User: What is the target?

Reply: It is a nucleoside deaminase from Alcaligenaceae, possibly a single domain of the enzyme. The site combines a largely hydrophobic helical surface with neighbouring loops and several arginines.

User: The target sequence is: MTADDRYIRAAIDLAYKNVDAGGRPFGSVVVRNGQIVSEAANESHLCGDPTAHAEFLAVKRAGIALGTRDLSDCVVYASGQPCPFCMATMSLYGIRKTFYGYTREEWRKVTVPLDYAPVDAQVLSPGDDAPLYAYWKQQQDAG

The starting 79-residue minibinder is: NIDDDDFDDVLEELKREMEEMFENGASLDSVLVFIVKQIDKYDLNSDQIMRLMRVFKPLAYEYMDPDEVEYFFDWIYGQ

How are changes judged?

Reply: Each trial alters the incumbent, the best binder so far, and is compared with it. All structures and binding outcomes are computed predictions, not measurements.

User: Is V36F with F72V predicted to strengthen or weaken binding?

Reply: Predicted to weaken it greatly. Binder V36, in helix 2, rests against target F85, T89 and L92, while binder F72, in helix 4, meets target P84. The variant cannot be placed reliably. Crowding at 36 or lost packing at 72 could be responsible.

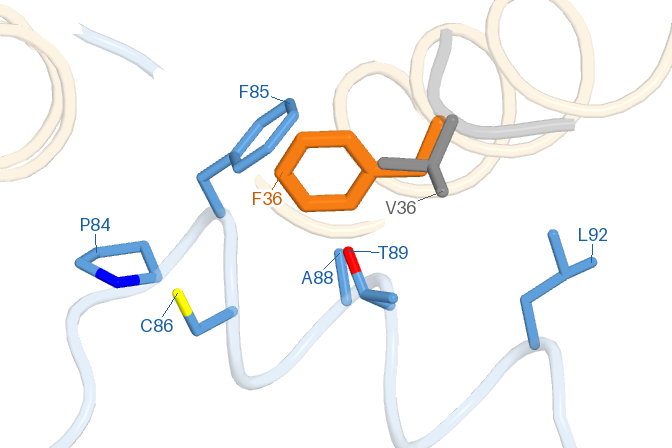
V36F overlaid on the incumbent's pose near target F85, T89 and L92, with the old side chain gray, the new orange and target residues blue. Only one of the repeated predictions is pictured each time, with dashes for its possible hydrogen bonds; the text counts only contacts that most of the models share.

User: Is binding gained or reduced with W75Y and Q79H?

Reply: Sharply reduced, in the prediction. Binder W75, in helix 4, covers target Q81 through P84 and R104. The binder's terminal Q79 touches target F26 and hydrogen-bonds to R24, N42 and Q81. No dependable pose emerges, and neither change can be blamed alone.

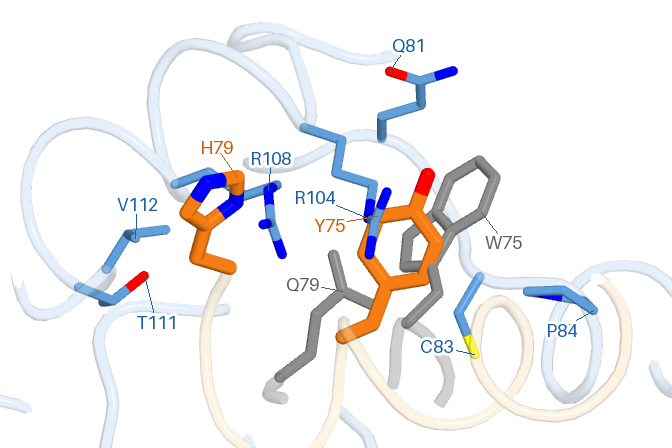
W75Y and Q79H overlaid on the incumbent's pose near target Q81, P84 and R104.

User: After V36D, does the binder attach better?

Reply: No, it is expected to attach far less well, and its placement is uncertain. Aspartate probably pays heavily for burying a charge where valine meets the target's hydrophobic F85 and L92.

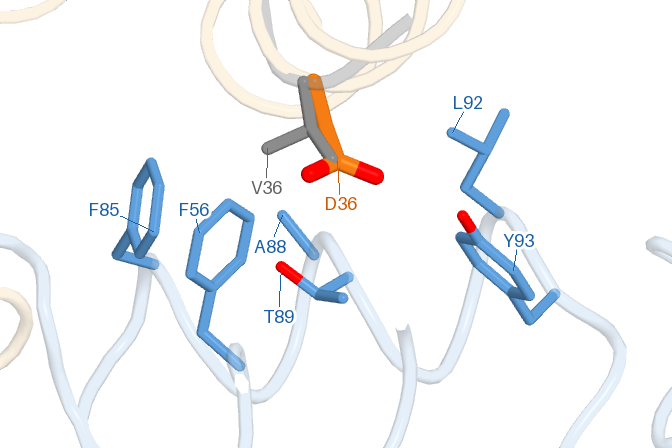
V36D overlaid on the incumbent's pose near target F85, T89 and L92.

User: Do V36M and Q79M strengthen or weaken binding?

Reply: They are predicted to weaken it greatly, leaving no convincing pose. Methionine may be too long for valine's niche, and it lacks glutamine's hydrogen-bonding amide; either could matter.

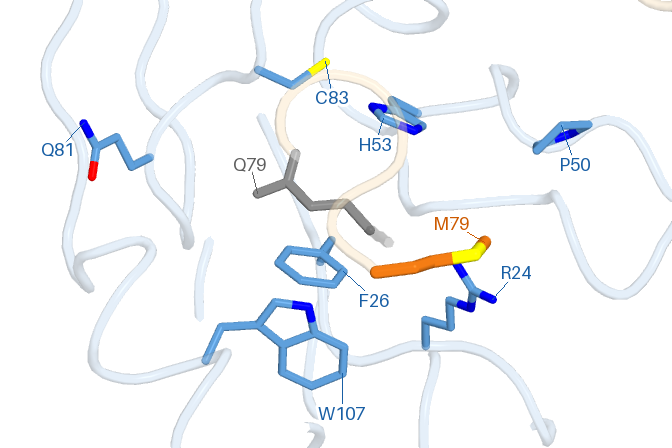
Q79M overlaid on the incumbent's pose near target R24, F26 and Q81.

User: Is binding gained or reduced with L32I and Y71E?

Reply: Predicted binding is gained, and both changes enter the incumbent. In helix 2, binder L32 touches target P84, F85 and A88, whereas isoleucine keeps only F85. In helix 4, binder Y71 leans on target R104, whereas glutamate forms salt bridges with R104 and R108. Charge pairing plausibly helps, though neither change is tested alone.

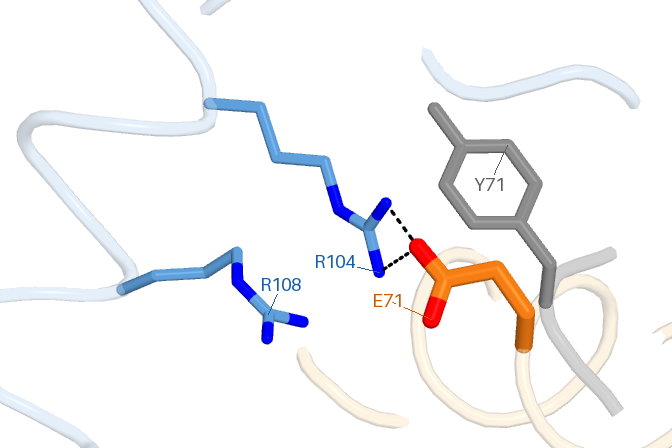
Y71E with target R104 and R108.

User: After E71R and F72W, does it attach better?

Reply: No, it is modelled to attach about as before, so the incumbent stays. Arginine trades the salt bridges for a backbone hydrogen bond to target R104, and tryptophan keeps phenylalanine's contact with target P84. The bridges may be dispensable, or the larger ring may compensate.

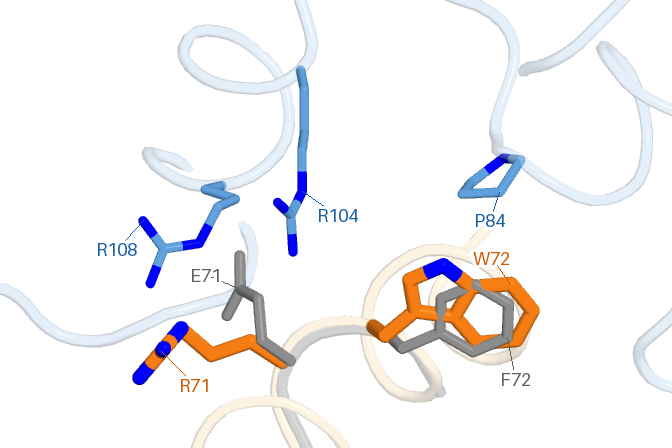
E71R and F72W with target P84, R104 and R108.

User: Does W75V strengthen or weaken binding?

Reply: It is predicted to weaken it. Valine still reaches target C83, P84 and R104 but loses Q81 and P82, and binder Y77 loses a backbone hydrogen bond to target R24. The broad tryptophan ring apparently spans this loop better.

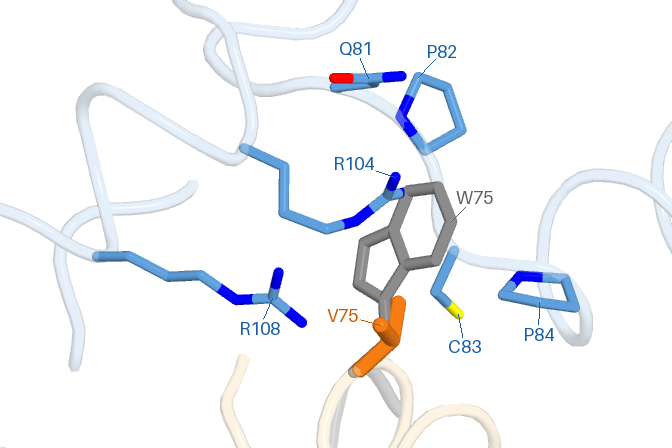
W75V with target Q81 through P84 and R104.

User: Is binding gained or reduced with E68D and G78N?

Reply: Computed binding is greatly reduced. Binder position 68, in helix 4, has no lasting target contact either way. At that helix's end, asparagine keeps glycine's backbone hydrogen bond to target W107 and adds bonds to R24 and V112, plus contact with L114. These added contacts do not explain the loss.

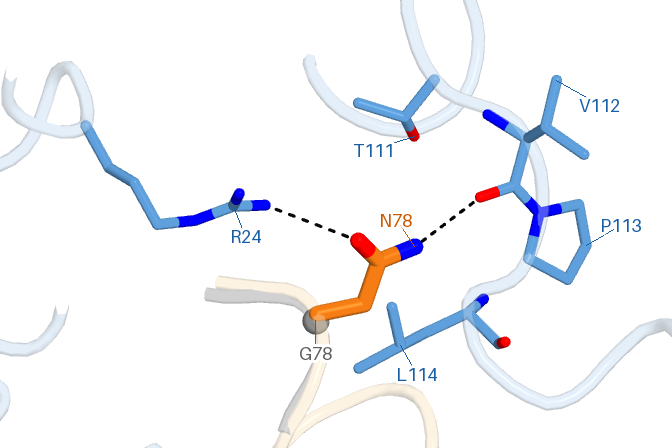
G78N with target R24, V112 and L114.

User: After S46H, does it attach better?

Reply: Yes, it is predicted to attach better, and S46H joins the incumbent. Like serine, this helix 3 histidine touches target C47 and D49 and hydrogen-bonds to D49. Its ring may fit the loop more fully, but the contacts show no clear cause.

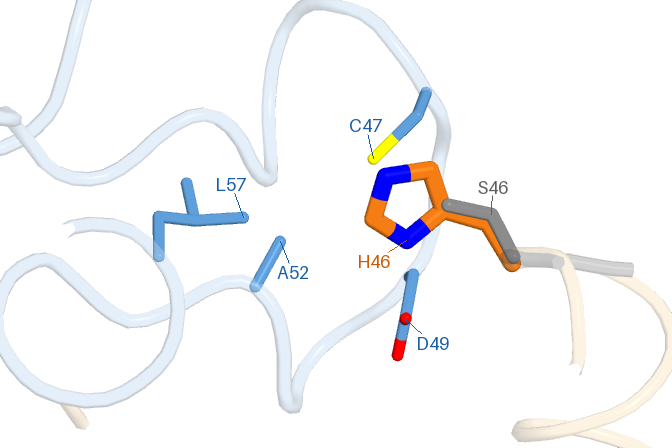
S46H with target C47 and D49.

User: Does M53V strengthen or weaken binding?

Reply: It is predicted to weaken it severely, with no reliable placement. Binder M53 reaches from helix 3 to target T51. Valine is shorter and less suited to helices, so it may lose that reach or unsettle the helix.

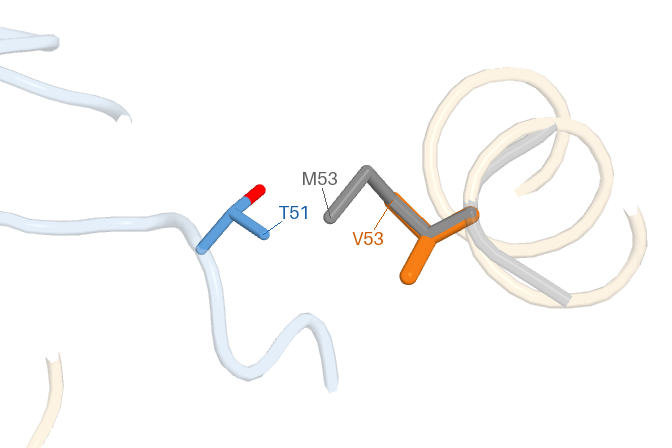
M53V overlaid on the incumbent's pose near target T51.

User: Is binding gained or reduced with I32R?

Reply: Expected binding is greatly reduced, and the pose becomes uncertain. Binder I32 lies against target F85, a nonpolar setting that probably cannot accommodate a long, charged arginine.

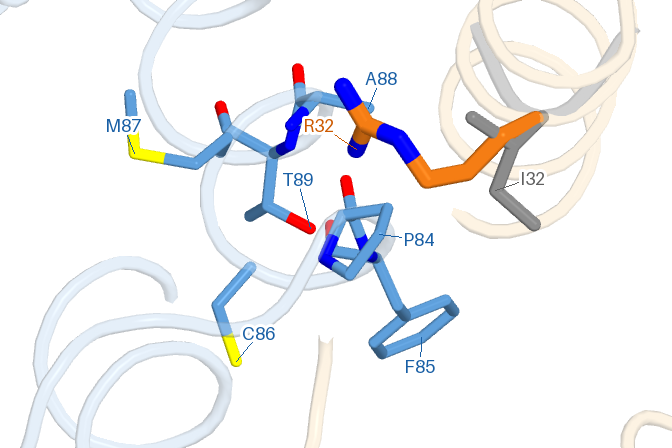
I32R overlaid on the incumbent's pose near target P84, F85 and A88.

User: After V33N, does it attach better?

Reply: No, predicted attachment is about as before, and the incumbent stays. Binder V33, in helix 2, sits against target A88, which asparagine only grazes. That contact seems to contribute little.

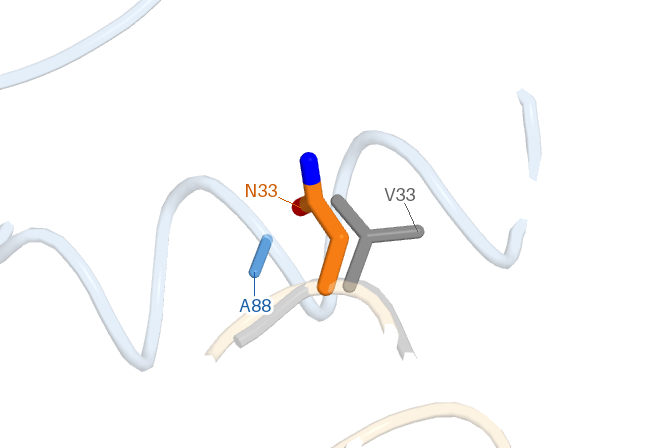
V33N with target A88.

User: Do W75V and G78E strengthen or weaken binding?

Reply: They are predicted to weaken it greatly. Valine again loses target Q81 and P82, while glutamate keeps glycine's backbone bonds and adds packing against target W107 and a salt bridge with R108. W75V alone costs less, albeit on an earlier incumbent, suggesting that glutamate hurts despite its contacts.

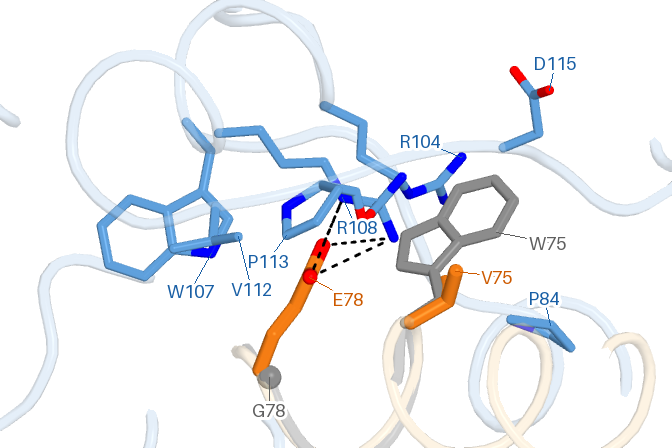
W75V and G78E with target P84, R104, W107 and R108.

User: Is binding gained or reduced with D40Y?

Reply: Neither; modelled binding is essentially unchanged, so aspartate stays. Binder D40, in helix 2, forms a salt bridge with target R69 and a hydrogen bond to Y93. Tyrosine lies against target R69, L92 and Y93, perhaps replacing polar bonds with comparable packing.

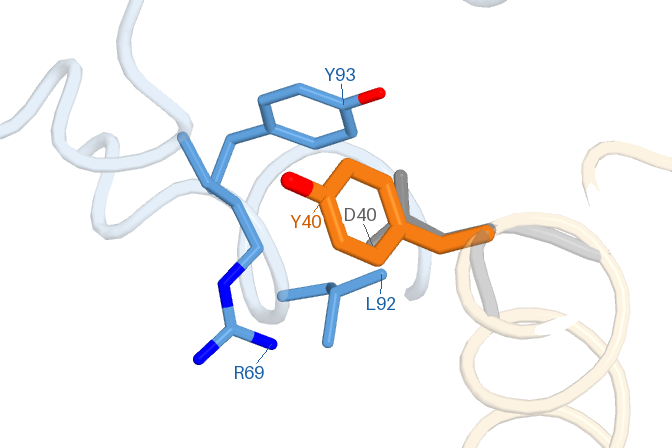
D40Y with target R69, L92 and Y93.

User: After V33R and G78V, does it attach better?

Reply: No, it is predicted to attach less well. Arginine exchanges contact with target A88 for a hydrogen bond to S91, while binder V78 retains the backbone bonds to target R24 and W107. Glycine's flexibility may suit the helix end, but the two changes are not separated.

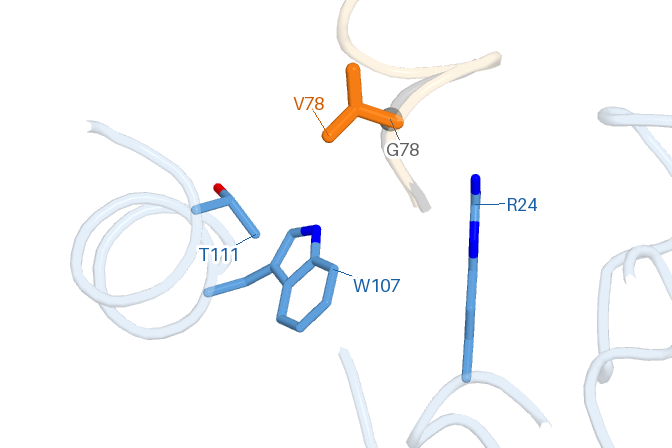
G78V with target R24, W107 and T111.

User: Does V36A strengthen or weaken binding?

Reply: It is predicted to weaken it greatly. The incumbent's valine touches target F85, A88 and L92; alanine reaches only A88, probably leaving the hydrophobic niche underfilled.

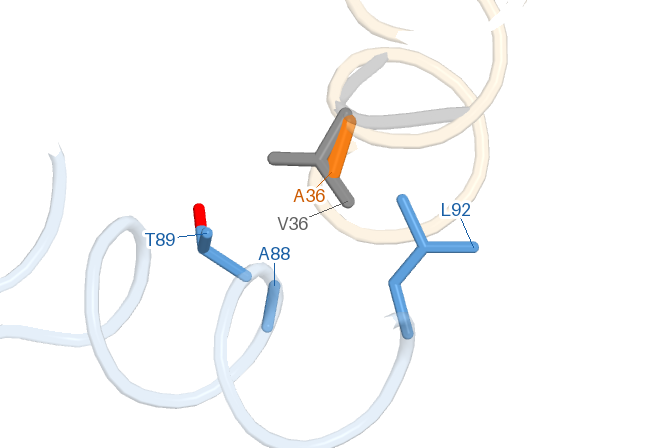
V36A near target A88, T89 and L92, with the old binder overlaid on the new pose.

User: Is binding gained or reduced with I49F?

Reply: Predicted binding is sharply reduced, with no trustworthy pose. Binder I49, in helix 3, nestles against target F56, where a rigid aromatic ring may be too bulky.

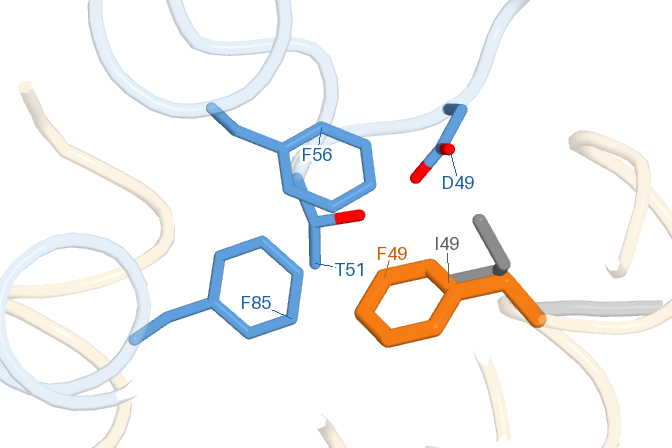
I49F overlaid on the incumbent's pose near target T51, F56 and F85.

User: After M50K, does it attach better?

Reply: No, it is expected to attach about as before, so methionine stays. Both side chains extend from helix 3 along target G48, D49 and P50, suggesting that lysine's hydrocarbon stem can stand in for methionine.

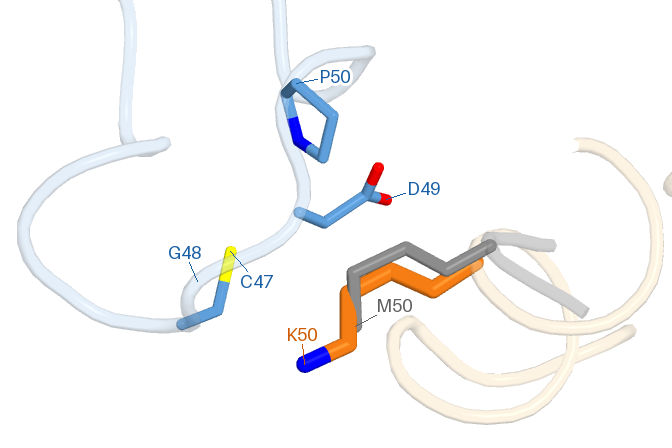
M50K with target G48, D49 and P50.

User: Which design is best overall?

Reply: The one carrying L32I, S46H and Y71E, predicted to bind far better than the start, with a confidently modelled interface.

Its sequence is: NIDDDDFDDVLEELKREMEEMFENGASLDSVIVFIVKQIDKYDLNHDQIMRLMRVFKPLAYEYMDPDEVEEFFDWIYGQ

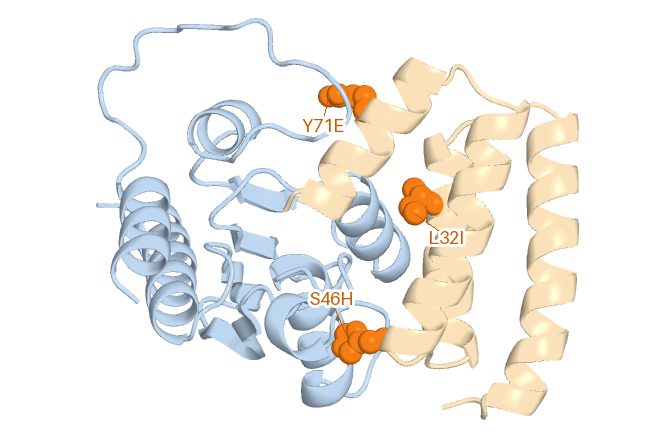
The final complex, with the target pale blue, the binder pale orange and side chains differing from the start as orange spheres.

User: What does this target want from a binder?

Reply: The predictions favor closely fitted hydrophobic side chains against the target's F56, F85 and L92: on the binder, isoleucine at 32 and 49 and valine at 36. Along the target's loops, they favor binder H46, a long M53 and a broad W75. Binder E71 opposite target R104 is favored together with I32, although its salt bridging may not be essential. Binder positions 33, 40 and 50 each tolerate a different chemistry.

The predictions argue against aspartate or alanine at binder position 36, arginine at 32, phenylalanine at 49, and valine at 53 or 75. Enlarging binder V36 or replacing G78 or Q79 also looks unfavorable, though that evidence comes only from paired changes.